The target is a bacterial acylphosphatase: MTTWRWVVEGRVQGVGFRYFTTHAARSLGLRGWVRNRADGTVEIEVTGDASAVARLRLRVEMGPPGAHVSRIEEEALNRQPLDPLTGQPVGEGFGTIR

The starting antibody Fv, numbered sequentially along each chain, is: VH: QVQLQQPGAELVKPGASVKLSCKASGYIFDDYVIHWVKQRPGRGLEWIGRIIVEFGATKYNEKFKSKATLTVDKPSSTAYMQLSSLTSEDSAVYYCARLNIETLFSIDYWGQGTTVTVSS VL: QAVVTQESALTTSPGETVTLTCRSSTGAIKTSNRVNWVQEKPDHLFTGLIGGYGNRVPGVPARFSGSLIGNKAALTITGAQTEDEAIYFCALYYVNRTVFGGGTKLTVL

A model of the two together, with the target as the first chain:
């Protein structure tokens, strides 16, 4: 099990990035969330099997059609994903949040 | 028994094109990334580009964008790099290498390289 | 354009500990650069040693270890052996490209 926070920079909002990420993460059996940030970035917290997390990372780097990923900031977390609004651990599954 | 098989040598004329092959075996080809690397004596290693096999998604070193084209043929587990408009500067050894995501992004297995010689 | 710099040559003796370093022109090397270490032995025999998070590639002897020290990446060979005589490259990941260092020739006498 590994947990990561990614901040995706580029032309990444308004291009279906959150839907793309949610779909990919669910197909890989991962828990976590994705959201748009006010600064134009897409933020992801994800936990799961190390190889599944690495596969999601490759899909995020590619992005959906219409996206252009210029940079991804990465941070390994010593905690499970936390809901940024409540500060509480997220439930099962992977979802888009505000 | 991961292997990346490359032809040993290609002799080509200036201005021509060559398509270099890299046949993978011993693993599930579609799950990995293939890097291509150029080596000239005294010049070290130059990264040419990579292809995410599952999606055919490429990125290139800007220096090689108009020189190299990366493709894959999934049914044969073979990656290709085409080099166009060859000059003497393209004479080098060219390697394919696997990026293994399951060992956390390790460039673990390399082909033996194809020596391309451009001569008139 | 990032430039990745390594010592051009180092000499050690069997049993000694030797450290090879790798530096980026863009600043401190971070975990996000996924530093890899690769060994070239004679006749263009390349093998991966250390993966992007300091993990040893399966089958690589335990005397090889990778780390981040200060602003640099380091490959440490603890108890060098004569068969470790080779050229060692680091590779740094940037989202749009991978950049290799110039290589360090290690001589074991």
């Amino acid at each position: 099990m590994t947990t990561w926070r990614w901040v995706v920079e580029g032309r990444v909002q308004g291009v279906g990035f959150r839907y793309f990420t949610t779909h990919a993460a669910r197909s890989l059996g991962l828990r976590g969330w994705v959201r748009n940030r006010a600064d134009g970035t897409v933020e992801i917290e994800v936990t799961g099997d190390a190889s599944a997390v690495a596969r999601l990372r490759l899909r995020v780097e590619m992005g959906p059609p219409g996206a252009h990923v210029s940079r991804i900031e990465e941070e390994a977390l010593n905690r499970q994903p936390l809901d940024p609004l409540t500060g509480q651990p997220v439930g099962e599954g992977f979802g888009t949040i505000r | 028994q991961v292997q990346l098989q490359q032809p040993g040598a290609e002799l080509v004329k200036p201005g021509a094109s060559v398509k270099l092959s890299c046949k993978a075996s011993g693993y599930i080809f579609d799950d990995y990334v293939i890097h291509w690397v150029k080596q000239r004596p005294g010049r070290g290693l130059e990264w040419i580009g990579r292809i995410i096999v599952e999606f055919g998604a490429t990125k290139y070193n800007e220096k090689f964008k108009s020189k190299a084209t990366l493709t894959v043929d999934k049914p044969s587990s073979t990656a290709y790099m085409q080099l166009s408009s060859l000059t003497s500067e393209d004479s080098a050894v060219y390697y394919c290498a696997r990026l293994n995501i399951e060992t956390l992004f390790s460039i673990d297995y390399w082909g033996q390289g194809t020596t391309v010689t451009v001569s008139s | 354009q990032a430039v990745v710099t390594q010592e051009s040559a180092l000499t050690t003796s069997p049993g000694e500990t030797v450290t090879l370093t790798c530096r980026s022109s863009t600043g401190a090397i971070k975990t996000s650069n996924r530093v890899n270490w690769v060994q070239e032995k004679p006749d263009h025999l390349f093998t991966g040693l250390i993966g992007g998070y300091g993990n040893r590639v399966p089958g690589v002897p335990a005397r090889f270890s990778g780390s981040l020290i200060g602003n640099k990446a380091a490959l440490t060979i603890t108890g060098a052996q004569t068969e470790d005589e080779a050229i060692y490259f680091c590779a740094l990941y940037y989202v749009n490209r991978t950049v290799f260092g110039g290589g360090t020739k290690l001589t074991v006498l």

All structures and binding outcomes here are computed predictions, not measurements.

The first candidate changes heavy-chain Glu54 to Tyr and light-chain Tyr53 to Leu. The glutamate forms a salt bridge with target Arg59, while the original tyrosine lies against target Trp4 and hydrogen-bonds to target Glu74. This binder is predicted to stick far worse than the start, which remains the working design. It has no reliable pose, and the two effects cannot yet be separated.

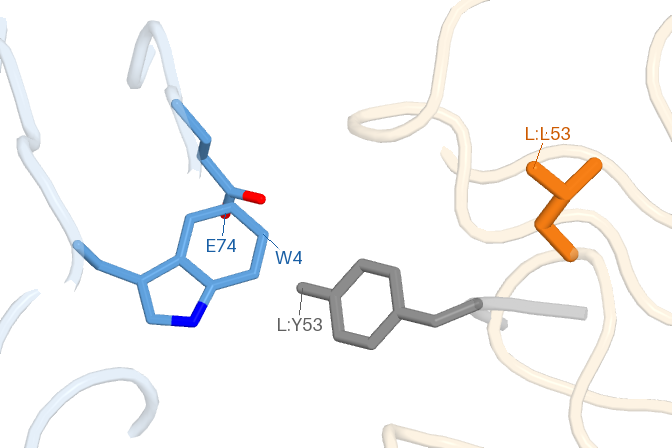
Light-chain Tyr53 to Leu, overlaid on the earlier pose, with the old side chain gray, the new one orange, and target Trp4 and Glu74 blue. Throughout, dashed lines are the polar contacts of just the one model drawn; some don't hold up in repeat predictions, and the text doesn't count them.

The next changes both light-chain Tyr53 and heavy-chain Phe105 to Met; the phenylalanine covers target Ala54, Arg57 and Leu58. With these substitutions, predicted binding stays about flat, and neither is kept. Light-chain Met53 still meets target Trp4, while heavy-chain Met105 finds no lasting partner, suggesting that neither ring is indispensable here.

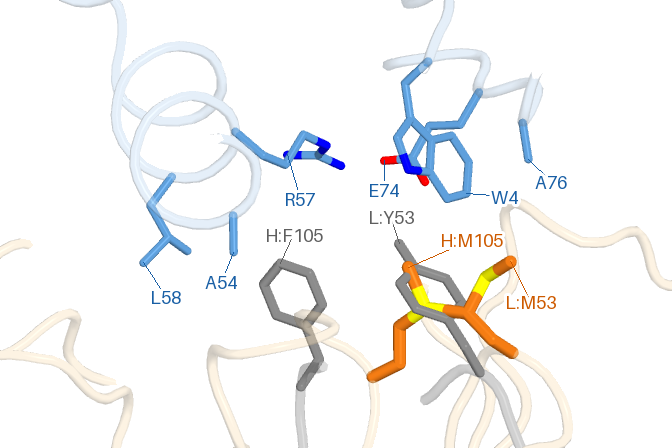
Heavy-chain Phe105 to Met and light-chain Tyr53 to Met, with target Trp4, Ala54, Arg57, Leu58 and Glu74.

Light-chain Tyr53 to Phe removes only the hydroxyl that bonds to target Glu74. The variant is dropped, as it is predicted to bind worse. An aromatic ring without its polar tip may suit this acidic neighbour poorly, but the pose is too uncertain to tell.

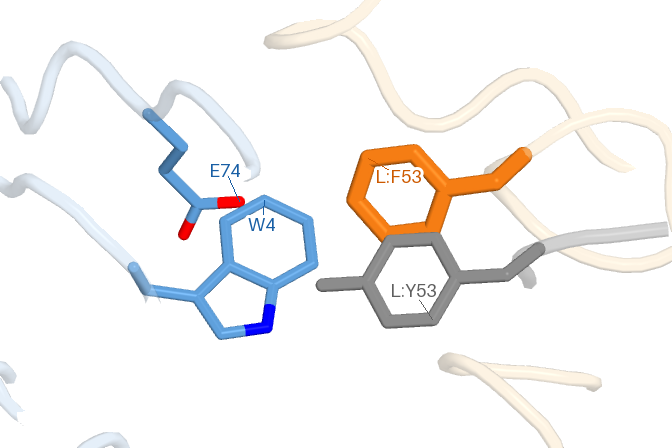
Light-chain Tyr53 to Phe, with target Trp4 and Glu74.

Light-chain Tyr53 to Thr is then paired with light-chain Asn96 to Gly, whose asparagine grazes target Val69 and Ser70. The pair is expected to strengthen the complex and enters the working design. Thr53 makes no stable contact, Gly96 approaches target Glu61, and light-chain Tyr93 settles against that glutamate, which loses its salt bridge to heavy-chain Arg50. Removing the asparagine side chain may let the loop fit better, though either substitution could contribute.

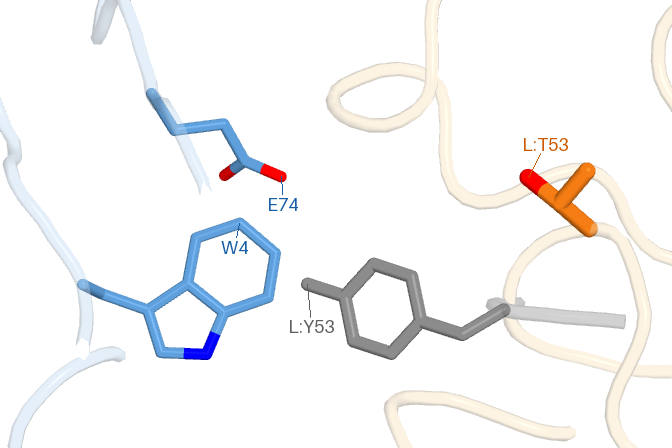
Light-chain Tyr53 to Thr, with target Trp4 and Glu74.

Light-chain Arg34 to Tyr comes with light-chain Val95 to Ile. The arginine pairs with target Glu74 but sits near the like-charged Arg57, and the valine touches target Arg71 and Ile72. Computed against the working design, the outcome is about flat, so both are set aside. Tyr34 only brushes target Arg57, and Ile95 adds contact with target Glu61. Relief of repulsion may offset the lost salt bridge.

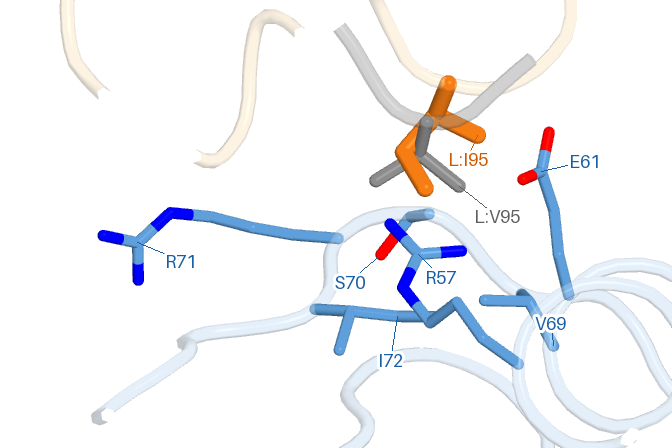
Light-chain Val95 to Ile, with target Glu61, Arg71 and Ile72.

Heavy-chain Glu102 to Tyr alters a CDR-H3 residue that scarcely reaches target Ser51. The resulting binder is predicted to stick better and becomes the working design. The tyrosine rests on target Ser51 and Arg55 and hydrogen-bonds to the latter. Its ring probably offers this helix a broader surface while retaining a polar group for the arginine.

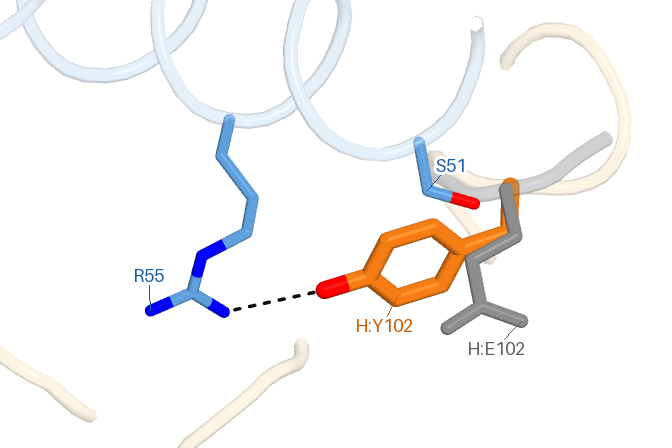
Heavy-chain Glu102 to Tyr, with target Ser51 and Arg55.

Light-chain Arg34 to Ser shortens a side chain now paired with target Glu61 and still near target Arg57. If it is applied, predicted binding goes down, so arginine stays. Serine has no persistent contact, and a new backbone hydrogen bond from light-chain Gly96 to target Glu61 apparently cannot make up for the lost reach and charge.

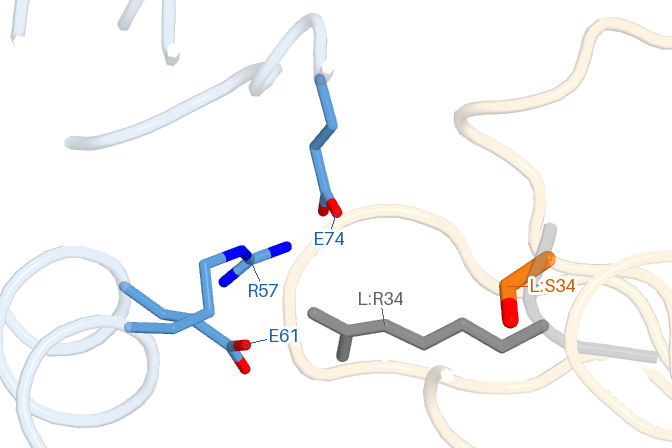
Light-chain Arg34 to Ser, with target Arg57, Glu61 and Glu74.

Heavy-chain Ile52 to Phe and Ala57 to Gln enlarge CDR-H2 residues that touch target Leu58 and Met62, respectively. This variant is discarded, with far worse predicted binding. Both contacts survive, but heavy-chain Glu54 loses its salt bridge to target Arg59, and heavy-chain Tyr102 its packing against target Arg55. The added bulk may displace the helix from these partners.

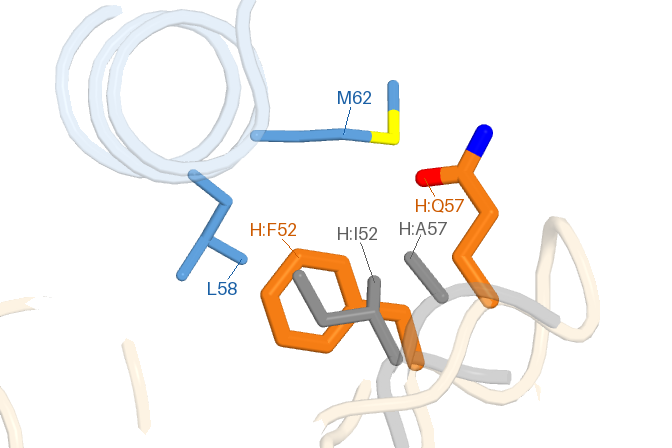
Heavy-chain Ile52 to Phe and Ala57 to Gln, with target Leu58 and Met62.

Heavy-chain Glu54 to Tyr is next tried alone, with the glutamate now bridging target Arg55 and Arg59. It is expected to weaken the complex greatly and is rejected. No dependable pose emerges, but a neutral ring cannot balance these arginines, which may also explain the first candidate's result.

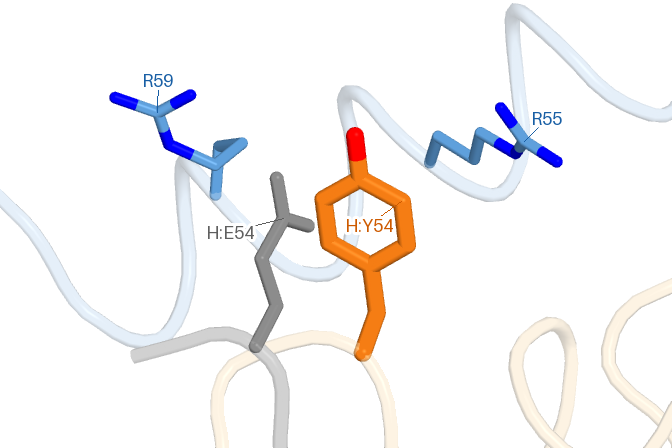
Heavy-chain Glu54 to Tyr, with target Arg55 and Arg59.

Light-chain Lys30 to Thr removes a positive charge near target Arg71. The computed outcome is positive for binding, and the substitution is carried forward. Threonine has no stable contact, but nearby light-chain Ser32 gains hydrogen bonds to target Glu73 and the Glu74 backbone, and heavy-chain Phe105 regains target Leu58. Less repulsion plausibly lets CDR-L1 settle closer, although light-chain Arg34 gives up its bridge to target Glu61.

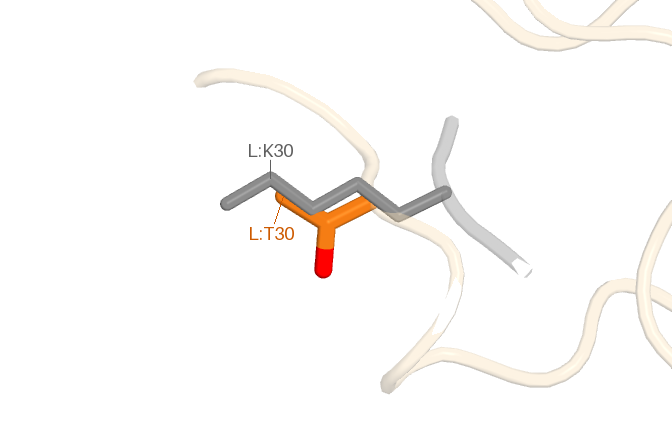
Light-chain Lys30 to Thr, with no target residue near enough to draw.

Heavy-chain Lys59 to Thr accompanies heavy-chain Leu104 to Ile. The lysine skims target Glu61 and Val69, and the leucine leans on target Trp4. A binder bearing both is predicted to stick far worse and is not kept. Neither new residue holds a contact, though heavy-chain Arg50 recovers its bridge to target Glu61. Isoleucine's earlier branching may spoil the fit to tryptophan, but the lysine's loss could also matter.

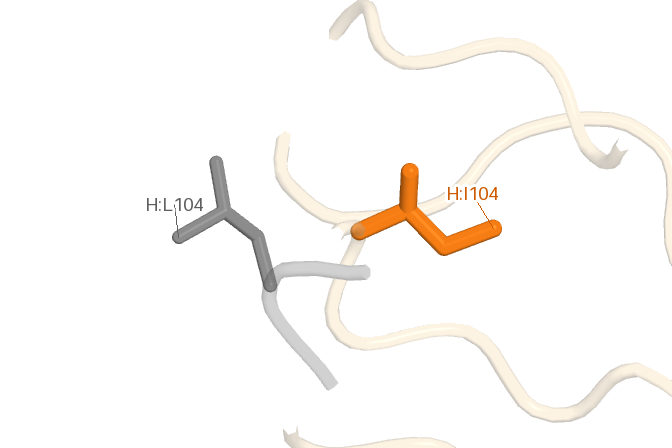
Heavy-chain Leu104 to Ile, with the old binder overlaid on the new pose and no target residue in range.

Heavy-chain Val53 to Pro and light-chain Tyr94 to Ile alter loop residues with no regular target partner. When both are applied, predicted binding goes up, and they join the working design. Pro53 stays out of contact and Ile94 merely grazes target Ser70, so the contacts do not explain the gain.

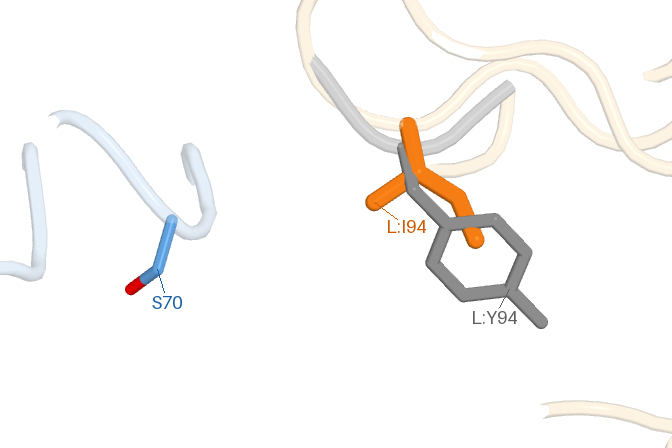
Light-chain Tyr94 to Ile, with target Ser70.

Heavy-chain Arg50 to Tyr is combined with light-chain Arg34 to Lys. The former arginine brushes target Met62; the latter lies against target Glu74 and forms a salt bridge with it. The variant is dropped for far worse predicted binding. Tyr50 hydrogen-bonds to target Glu61 and contacts Met62, and Lys34 keeps the bridge, but heavy-chain Phe55 and Ala57 lose target Met62. The new contacts may come at the cost of better existing packing.

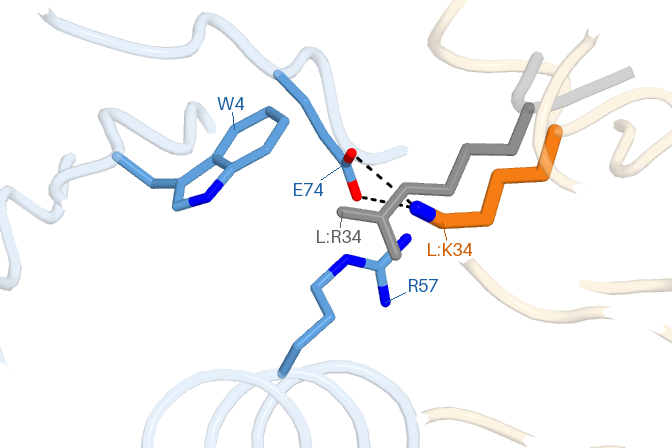
Light-chain Arg34 to Lys, with target Trp4, Arg57 and Glu74.

Heavy-chain Tyr102 to Leu and light-chain Arg34 to Tyr replace, respectively, the ring on target Ser51, Ala54 and Arg55 and the charged partner of target Glu74. They are expected to weaken the complex greatly, and neither is retained. Leu102 meets target Ala50 and Ala54 without bonding to Arg55, while Tyr34 touches target Glu74 and bonds to the Ile72 backbone. Since Tyr34 is tolerated in an earlier pairing, losing Tyr102 is the likelier cause, though it is not isolated.

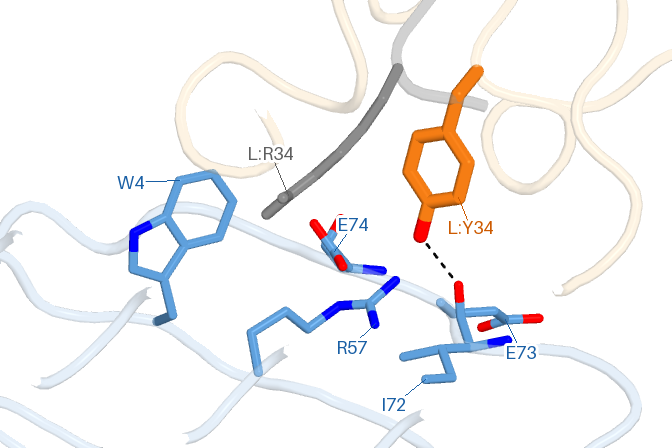
Light-chain Arg34 to Tyr, with target Arg57, Ile72 and Glu74.

Light-chain Gly96 to Asn restores the starting residue where the backbone now hydrogen-bonds to target Glu61. The computed outcome is strongly negative for binding, so glycine stays. Asparagine bonds to target His68 instead, and heavy-chain Ile101 and Tyr102 lose interactions with target Arg55. This side chain seems to shift the wider interface, supporting a role for glycine in the earlier gain.

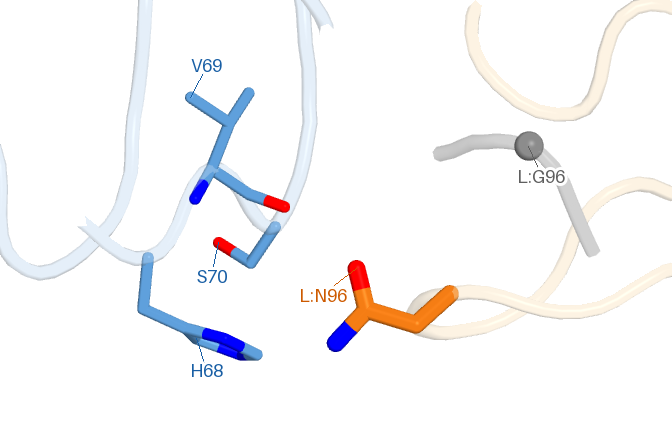
Light-chain Gly96 to Asn, with the old binder overlaid on the new pose beside target His68, Val69 and Ser70.

Heavy-chain Ile28 to Thr, heavy-chain Thr103 to Leu and light-chain Thr98 to Phe all affect positions without lasting target contact. This binder is predicted to stick better and becomes the working design. The new residues also stay off the target, while heavy-chain Phe105 gains target Ala54 and heavy-chain Ile101 loses target Leu58. These shifts leave the gain unexplained.

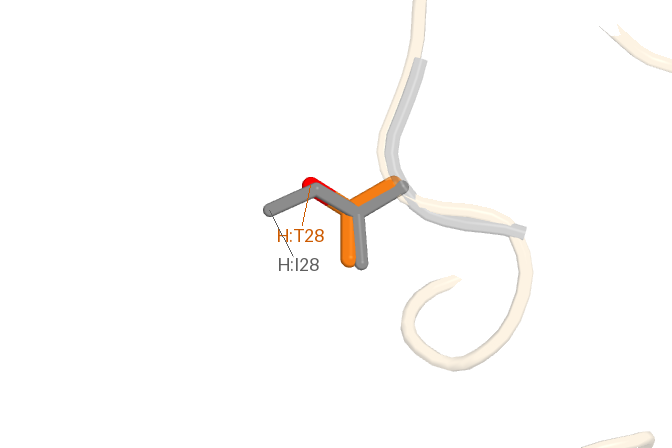
Heavy-chain Ile28 to Thr, with no target residue near enough to draw.

Heavy-chain Ile101 to Asn and light-chain Arg34 to Glu replace an isoleucine resting on target Ala54 and Arg55 and reverse the charge facing target Glu74. If both are applied, predicted binding goes down, so neither is adopted. Asn101 contacts target Leu58, which heavy-chain Ile52 and Phe105 lose, and Glu34 sits against the like-charged target Glu74. Repulsion and disturbed packing may both contribute.

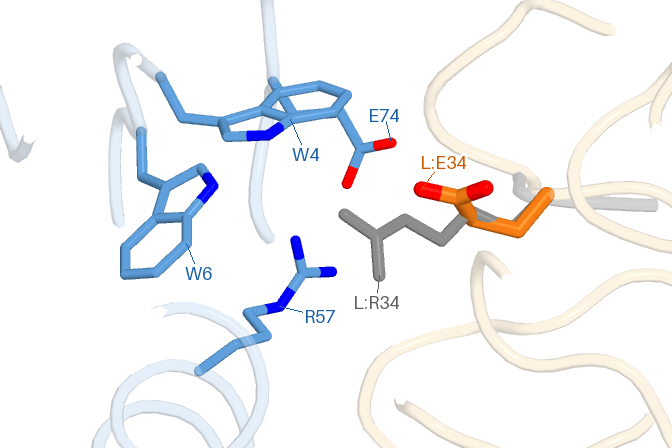
Light-chain Arg34 to Glu, with target Trp4, Trp6, Arg57 and Glu74.

Heavy-chain Ile101 to Leu and Phe105 to Trp reshape hydrophobic residues that together cover target Ala54, Arg55, Arg57 and Leu58. The variant is set aside, with worse predicted binding. Leu101 moves to target Leu58, Trp105 keeps only target Ala54 and Arg57, and light-chain Gly96 loses its bond to target Glu61. Shape appears to matter here beyond hydrophobicity alone.

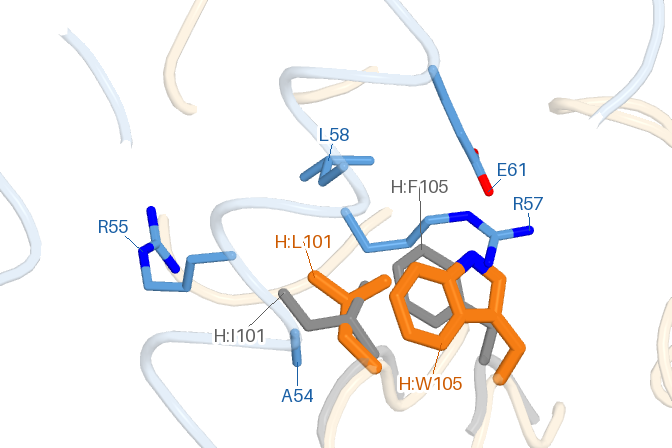
Heavy-chain Ile101 to Leu and Phe105 to Trp, with target Ala54, Arg55, Arg57, Leu58 and Glu61.

The best design carries heavy-chain Thr28, Pro53, Tyr102 and Leu103 with light-chain Thr30, Thr53, Ile94, Gly96 and Phe98. It has a confidently modelled interface and is predicted to bind far better than the start: VH: QVQLQQPGAELVKPGASVKLSCKASGYTFDDYVIHWVKQRPGRGLEWIGRIIPEFGATKYNEKFKSKATLTVDKPSSTAYMQLSSLTSEDSAVYYCARLNIYLLFSIDYWGQGTTVTVSS VL: QAVVTQESALTTSPGETVTLTCRSSTGAITTSNRVNWVQEKPDHLFTGLIGGTGNRVPGVPARFSGSLIGNKAALTITGAQTEDEAIYFCALYIVGRFVFGGGTKLTVL

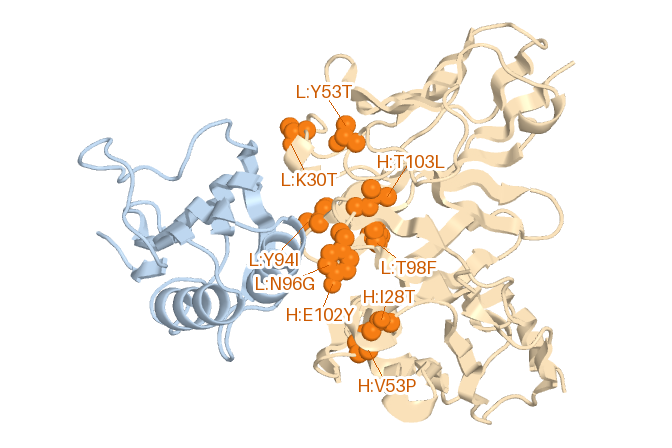
The final complex, with the target pale blue, the binder pale orange and the substituted side chains as orange spheres.

The predictions favor a binder that covers the target helix from Ser51 to Met62 with closely fitting nonpolar groups and answers its charges. Heavy-chain Val33, Ile52, Phe55, Ala57, Ile101 and Phe105 surround target Ala54, Leu58 and Met62, while heavy-chain Leu104 meets target Trp4. Target Arg55 is served by acidic heavy-chain Asp31 and Glu54, and by heavy-chain Tyr102, a ring that can both pack and hydrogen-bond.

On the light chain, they favor glycine at 96, which joins Tyr93 and Val95 around target Glu61, a neutral residue at 30, a small hydrogen-bonding serine at 32 beside the target strand, and arginine at 34 facing target Glu74. They disfavor losing the acid at heavy-chain 54, a positive charge near target Arg71, and light-chain Ser34, Phe53 or Asn96. On the less direct evidence of paired substitutions, they also discourage enlarging or reshaping the heavy-chain residues already fitted against the target.